Shaping a minibinder against a bacterial phosphatase domain

Our target was a phosphotyrosine protein phosphatase I domain-containing protein from Eubacteriales: MGPGLVRGKGVSMVLFVDINDICRAPLAAALYQRACGKPAYSAGVYADEGAALCKAVCPPLIGAHRSRQLSAAMLEKADDVWCVTAAIARHLAEEHPQQAHKIHAMADIEDPFGMGNEAYARCADEIRAQVEELP

Our starting design was a minibinder of 91 residues: MTIEEVEKKIKELEEQIDELHEEFKEIREAGNKELAEKFNPKEVKTNKDVRKAYEKIADEYEKPRKKLRKQINKLFKQYGKATDELRRLKQ

Here is the predicted structure of the unmutated complex.
């Protein structure tokens, strides 16, 4: 096993989930990884696989990202799954009852799409505050 | 509304979302097929006029997918409200 992204004993792997994987979830993964130094990934319940970040999101913070469609395999591999809203968390837990124990909800993060640059800034600030408090 | 009525609405919303998502995937698949048939990836990278033609077709498939994505997100918001109501009623 090489260093870095390889999962080892005692290193948690965290998955962030939103609807499309183009704004909230990839931002959360990037901010969590910066804050905690732990591997974090994102996926969407209804993603357009391979889509780029929405343009209002800051690319240098996130780096290169292509949206991922959430799969059962991703849920199995993750140690913890954080959904940007309670509704998404409930949806995933119902669809994947065997993984429900590791599916958690953040305090609801409003979708900033179409609401201007200030909405994206507020969204980023809220995500930062919440991910810094995650285990 | 009763628990049973809210549960029925939740299932109807799930069904509507799934149908729109299937349409979304069909449009993506059709676009990928047409682009692969009409364009050589090397030419798209190296020829500005070929790249513009590629992007024009890609945009025509992306437009209906963006509309479907907005519809799915709107329905998912209704789904979230319905599941909130169901939790309240079951307390």
């Amino acid at each position: 096993m090489g260093p870095g992204l390889v999962r080892g004993k005692g290193v948690s792997m965290v998955l962030f989930v939103d609807i499309n994987d183009i704004c909230r979830a990839p931002l959360a993964a990037a901010l969590y990884q910066r804050a905690c130094g732990k591997p974090a990934y994102s996926a969407g319940v209804y993603a357009d696989e391979g889509a780029a970040l929405c343009k209002a999101v800051c690319p240098p913070l996130i780096g290169a990202h292509r949206s991922r469609q959430l799969s059962a395999a991703m849920l199995e591999k993750a140690d913890d799954v954080w959904c940007v809203t309670a509704a998404i968390a409930r949806h995933l837990a119902e669809e994947h009852p065997q993984q429900a124990h590791k599916i958690h909800a953040m305090a609801d993060i409003e979708d900033p799409f179409g609401m201007g640059n200030e909405a994206y800034a507020r969204c980023a600030d809220e995500i930062r505050a919440q991910v810094e408090e995650l285990p | 509304m009763t628990i049973e009525e809210v549960e029925k609405k939740i299932k109807e919303l799930e069904e509507q979302i799934d149908e729109l998502h299937e349409e979304f995937k069909e449009i993506r698949e059709a676009g990928n097929k047409e682009l692969a048939e009409k364009f050589n990836p090397k030419e798209v990278k190296t020829n500005k006029d070929v790249r513009k033609a590629y992007e024009k077709i890609a945009d025509e498939y992306e437009k209906p997918r963006k509309k479907l994505r907005k519809q799915i997100n709107k329905l998912f918001k209704q789904y979230g409200k319905a599941t909130d109501e169901l939790r309240r009623l079951k307390q």

All the structures and outcomes here were computed rather than measured, and real binding may differ.

The site combined target loops, carrying I19, N20, Y46, D48 and F113, with a target helix carrying A87, I88, R90 and H91. The binder met it with its first and third helices. The first lay against the target's Y46 and D48, while the third reached from the loops across to the helix.

We began in the binder's third helix with Y79L, replacing a tyrosine that rested on the target's H91. With this substitution, predicted affinity fell sharply. The variant could not be placed on the target with confidence, so there were no new contacts to inspect. Perhaps leucine could not stand in for a broad, flat ring against histidine.

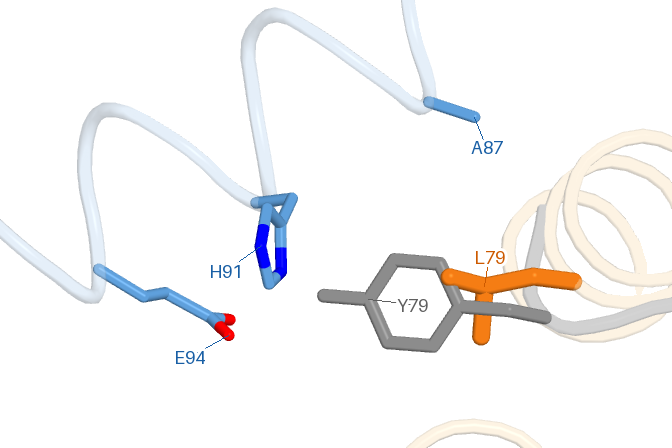
Y79L near the target's A87, H91 and E94, with the old side chain in gray, the new one in orange and target residues in blue. Each close-up shows one of several predicted models, with close polar atoms joined by dashes; the description keeps to bonds found in a majority of the models.

One turn along, T83W replaced a binder threonine that hydrogen-bonded to the target's R90. The modelled effect on the binder's hold: much looser. No reliable arrangement of the complex emerged. Tryptophan removed the small hydroxyl and added considerable bulk, and either could have been responsible.

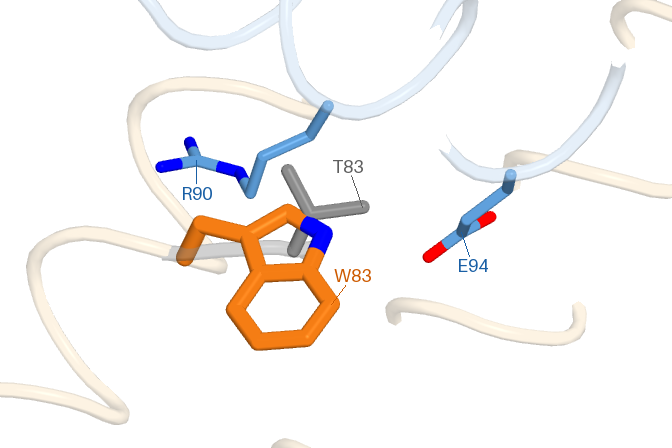
T83W beside the target's R90 and E94.

In the binder's first helix, I17F replaced an isoleucine lying against the target's Y46. When introduced, it greatly improved predicted binding, and this became the best design so far. The phenylalanine reached the target's H91, while the binder's F24 moved from the target's D48 to Y46, and the binder's R28 lost its salt bridge to D48. The larger ring may have helped seat this version of the helix, though several contacts changed together.

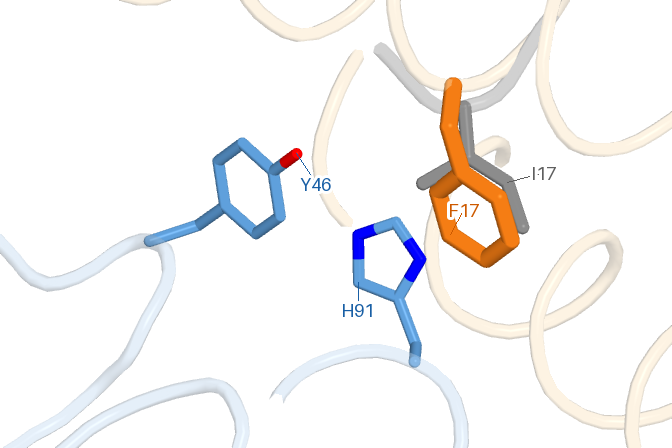
I17F with the target's Y46 and H91, the old binder laid onto the new pose.

With F17 carried forward, E14K reversed the charge of a binder glutamate that sat near the target's acidic E94. Given this substitution, the binder was expected to bind worse, and it was set aside. Yet the lysine formed salt bridges with the target's E94 and E95, and the binder's H21 gained a hydrogen bond to the target's Q69. These attractive contacts did not explain the loss.

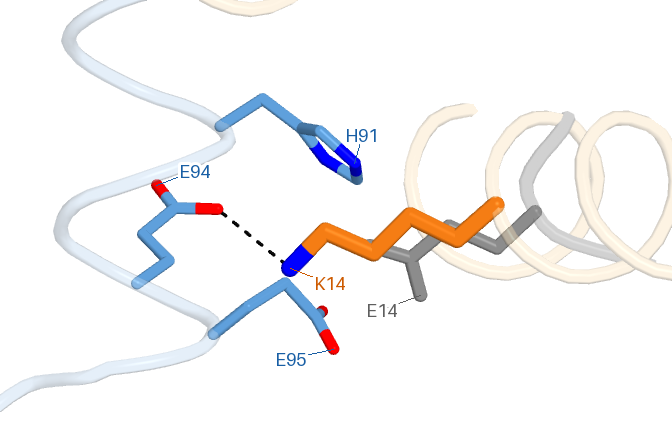
E14K with the target's H91, E94 and E95, the old binder laid onto the new pose.

Next, F17Y added a hydroxyl to the binder ring that touched the target's H91. In the prediction, this variant engaged the target far less strongly than the best design so far, and its placement was uncertain. One possibility was that the hydroxyl lacked room or a hydrogen-bonding partner.

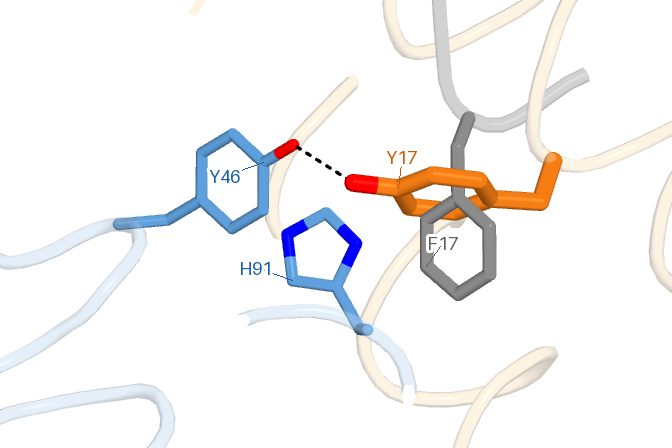
F17Y near the target's Y46 and H91.

The following trial paired F17M with Y79L. The binder's F17 had touched the target's H91, and its Y79 the target's A87, R90 and H91. The pair seemed, by computation, strongly unfavorable to binding. The binder shifted, with M17 against the target's Y46 and L79 touching only the target's A87. Neither position now reached H91. The earlier result made Y79L the likelier cause, although this trial could not separate the two.

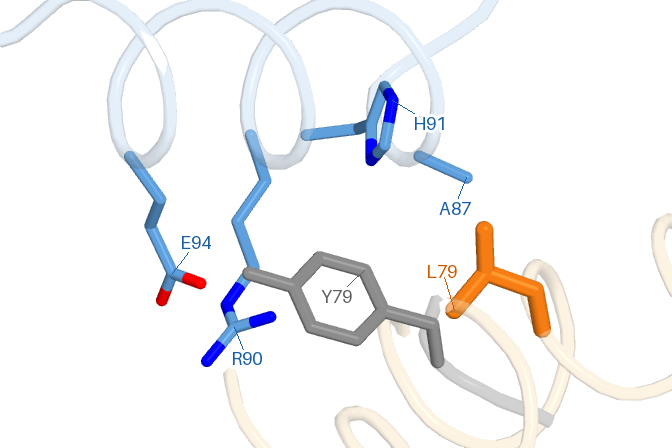
Y79L, one of the paired substitutions, with the target's A87, R90, H91 and E94.

Farther along the binder's first helix, F24I replaced a phenylalanine that now leaned on the target's Y46. With isoleucine there, predicted affinity rose, making this the best design so far. I24 settled against the target's D48, and the binder's F17 moved from the target's H91 to Y46. The binder's H21 gained hydrogen bonds to the target's Q69 and the backbone of A47, and two close approaches between acidic residues disappeared. The smaller side chain probably let the helix fit the loop more comfortably.

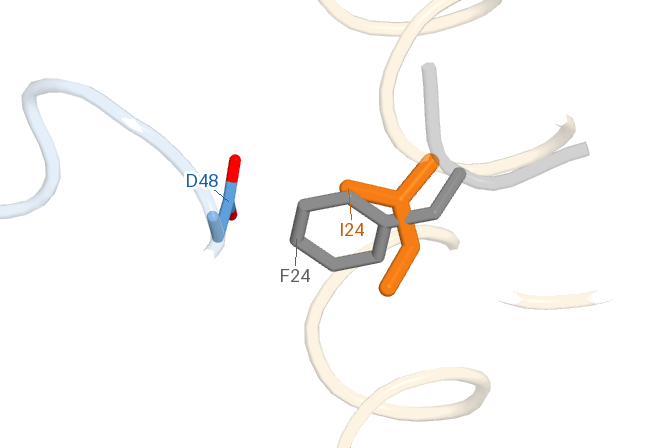
F24I beside the target's D48, the old binder laid onto the new pose.

On the binder carrying F17 and I24, I24S came together with Y79L. The isoleucine had touched the target's D48, and the tyrosine its A87 and H91. The computed effect on the hold: far looser, with no dependable pose. Serine may have offered too little surface for packing, but Y79L had been damaging alone, so the cost of I24S remained unknown.

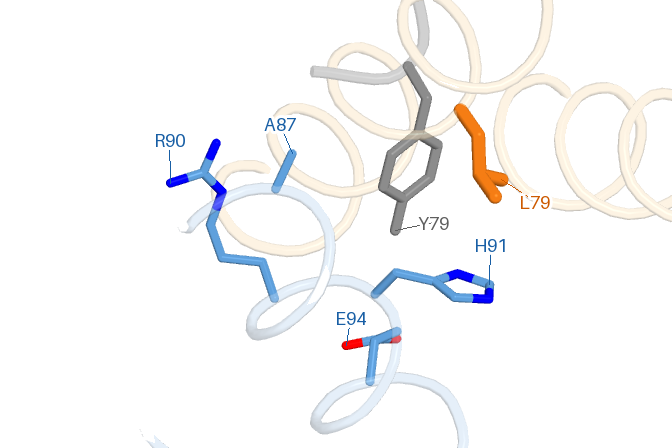
Y79L, made alongside I24S, with the target's A87, R90, H91 and E94.

Then K70E and R87E turned two basic residues of the binder's third helix acidic. K70 had lain against the target's F113, and R87 against the target's R90, despite their like charges. When introduced together, they had little effect on predicted binding and were not kept. E70 still touched F113, suggesting that this contact depended on the side chain's carbons more than its charge. E87 found no lasting partner, and the backbone of the binder's G80 lost a hydrogen bond to R90, possibly offsetting any relief from repulsion.

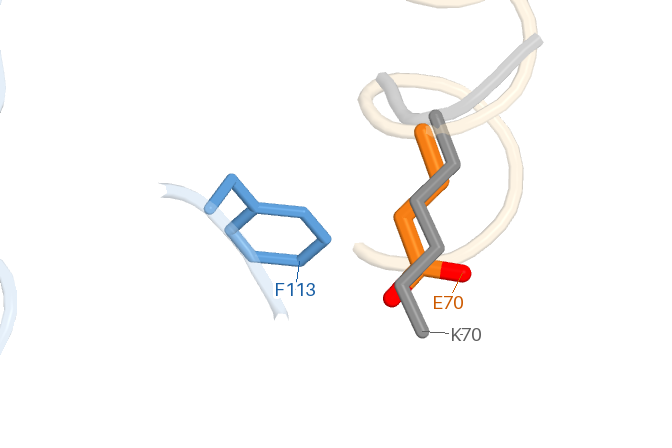
K70E against the target's F113.

Nearby, D84A removed a binder aspartate that formed a salt bridge with the target's R90. Given alanine, the binder was expected to bind about as well as before, and D84 stayed. The alanine only grazed R90, while the binder's Y79 gained a hydrogen bond to the target's H91. The bridge may have been worth little, as often happens when water competes for charged groups.

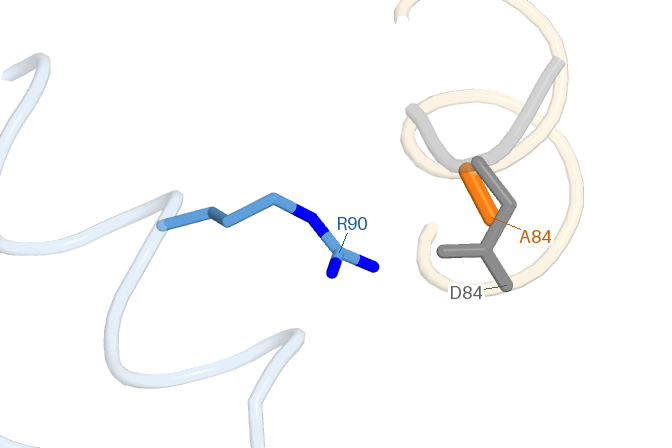
D84A beside the target's R90.

D18P and F76S changed both contacting helices at once. The binder's D18 had only brushed the target's Y46, whereas its F76 nestled among the target's I19, V45, Y46, A87, I88 and H91. The modelled variant engaged the target less strongly than the best design so far. In a shifted pose, P18 touched Y46, and S76 retained I19 and hydrogen-bonded to the target's D111. That bond probably could not repay the lost hydrophobic packing, though proline might also have disturbed the first helix.

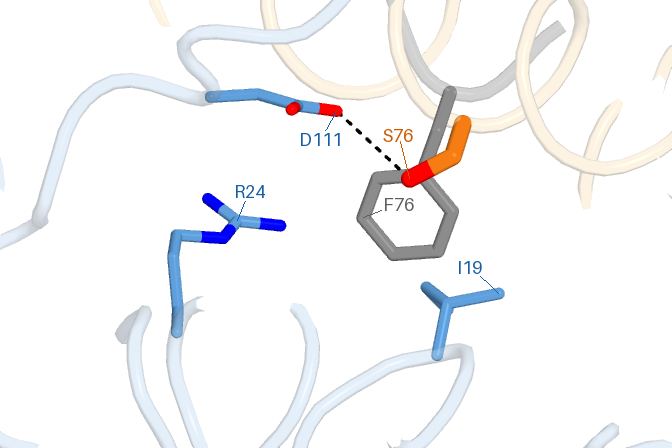
F76S with the target's I19, R24 and D111, the old binder laid onto the new pose.

Within the binder's third helix, R65P was combined with R87V. R65 had lain against the target's D48 in a salt bridge, and R87 had sat against the target's R90. The combination appeared unfavorable to predicted binding. Neither new residue kept a consistent target contact, and the binder's R28 came away from the target's E49. The lost bridge and a proline within a helix were plausible causes, but a share for valine could not be excluded.

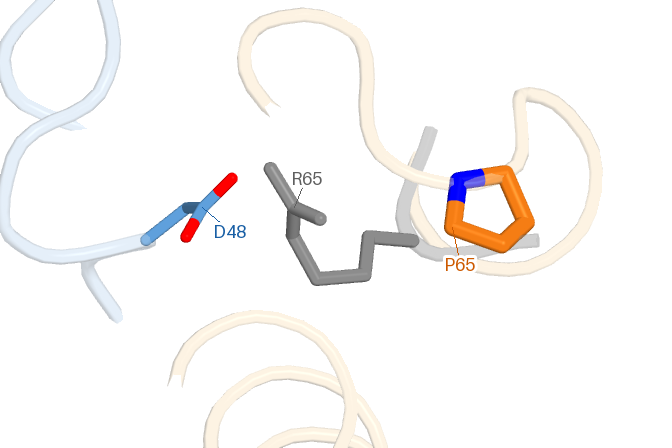
R65P near the target's D48.

R65D, on its own, replaced the same binder arginine that paired with the target's D48. With aspartate there, expected affinity fell steeply. No trustworthy pose was obtained, but the chemistry suggested a reason: an attraction to D48 had been exchanged for a likely repulsion.

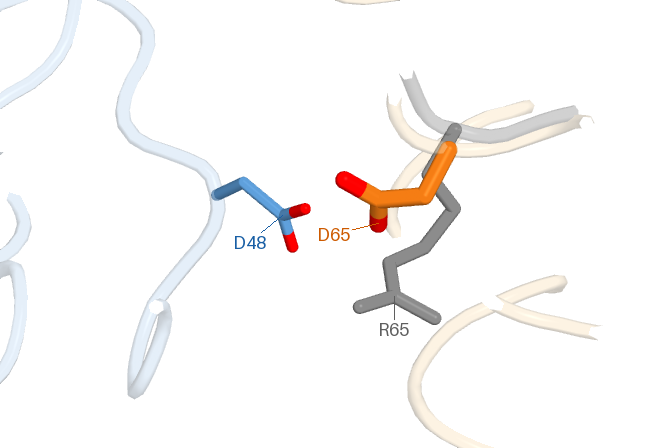
R65D near the target's D48, the variant laid onto the earlier design's pose.

Back in the binder's first helix, F17I restored the starting residue in place of a ring that now rested on the target's Y46. The predicted hold was neither clearly tighter nor looser, so F17 stayed. Isoleucine touched Y46 as well. Phenylalanine's large advantage had been seen with F24 in the binder; with I24, an aliphatic side chain apparently served equally well. The worth of a residue seemed to depend on its neighbors.

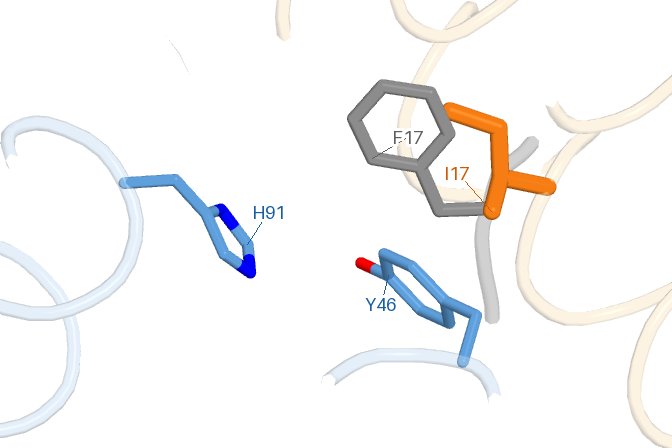
F17I with the target's Y46 and H91.

E14W and F17L then replaced the binder glutamate near the target's E95 and the phenylalanine on the target's Y46. When introduced together, they left computed binding about the same and were not carried forward. W14 spread over the target's H91, E94 and E95, and L17 kept the contact with Y46. Hydrogen bonds appeared from the binder's D18 and N73 to the target's Y46 and N20, respectively, but the binder's G80 lost its bond to the target's R90. Gains and losses may have balanced.

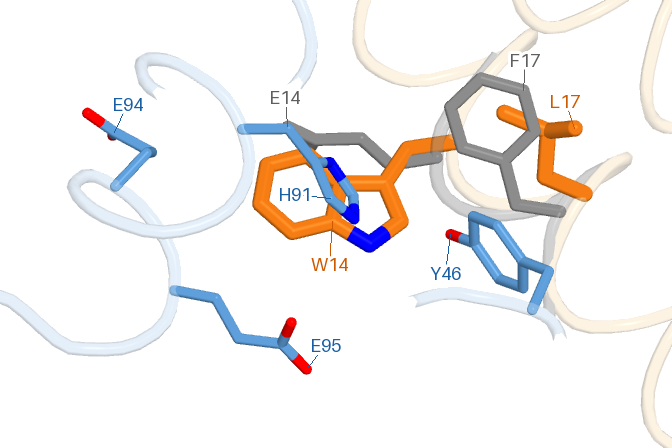
E14W and F17L with the target's Y46, H91, E94 and E95.

At the same binder positions, E14K and F17M replaced the glutamate near the target's E95 and the ring on its Y46. Given this pair, the binder was predicted to bind better, and both were kept. K14 formed a salt bridge with E95, and M17 lay against Y46. The binder's D18 and N73 made the same hydrogen bonds as in the previous trial, and this time its G80 kept its own. Turning repulsion into attraction may have helped, but E14K had hurt alongside F17 and F24, so any such benefit depended on context. Neither substitution could take the credit alone.

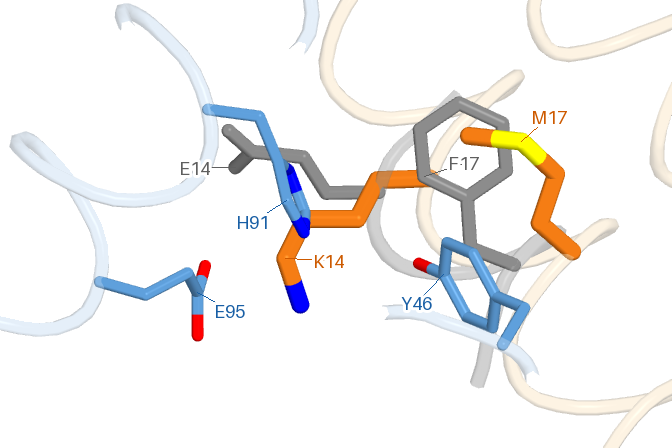
E14K and F17M with the target's Y46, H91 and E95.

That was the best design overall, differing from the start by E14K, I17M and F24I. It was predicted to bind far better than the start, with a confidently modelled interface.

Its sequence was: MTIEEVEKKIKELKEQMDELHEEIKEIREAGNKELAEKFNPKEVKTNKDVRKAYEKIADEYEKPRKKLRKQINKLFKQYGKATDELRRLKQ

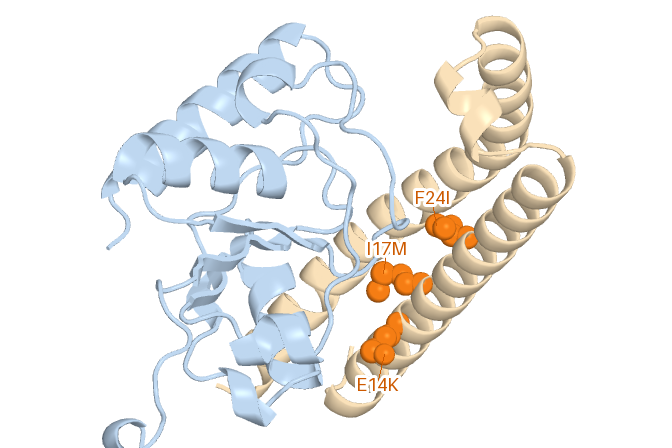
The whole final complex, with the target in pale blue, the binder in pale orange and the side chains that differ from the start as orange spheres.

So what did this target want? On the binder's third helix, the predictions favored tyrosine at 79 against the target's H91, arginine at 65 opposite the target's D48, and a small, polar threonine at 83 beside the target's R90. They also appeared to favor phenylalanine at 76 in the largely hydrophobic patch between loops and helix, although it was never changed alone. The charges at binder positions 70, 84 and 87 seemed to matter less.

On the first helix, the predictions favored isoleucine over phenylalanine at 24, with the binder's H21 hydrogen-bonded to the target's loops, and a nonpolar side chain at 17 against the target's Y46. Lysine at 14, facing the target's E95, was favored only in company with M17 and I24. The predictions argued against leucine at 79, tryptophan at 83, aspartate at 65 and tyrosine at 17 and, less certainly because they came in pairs, against serine at 24 or 76 and proline within either helix.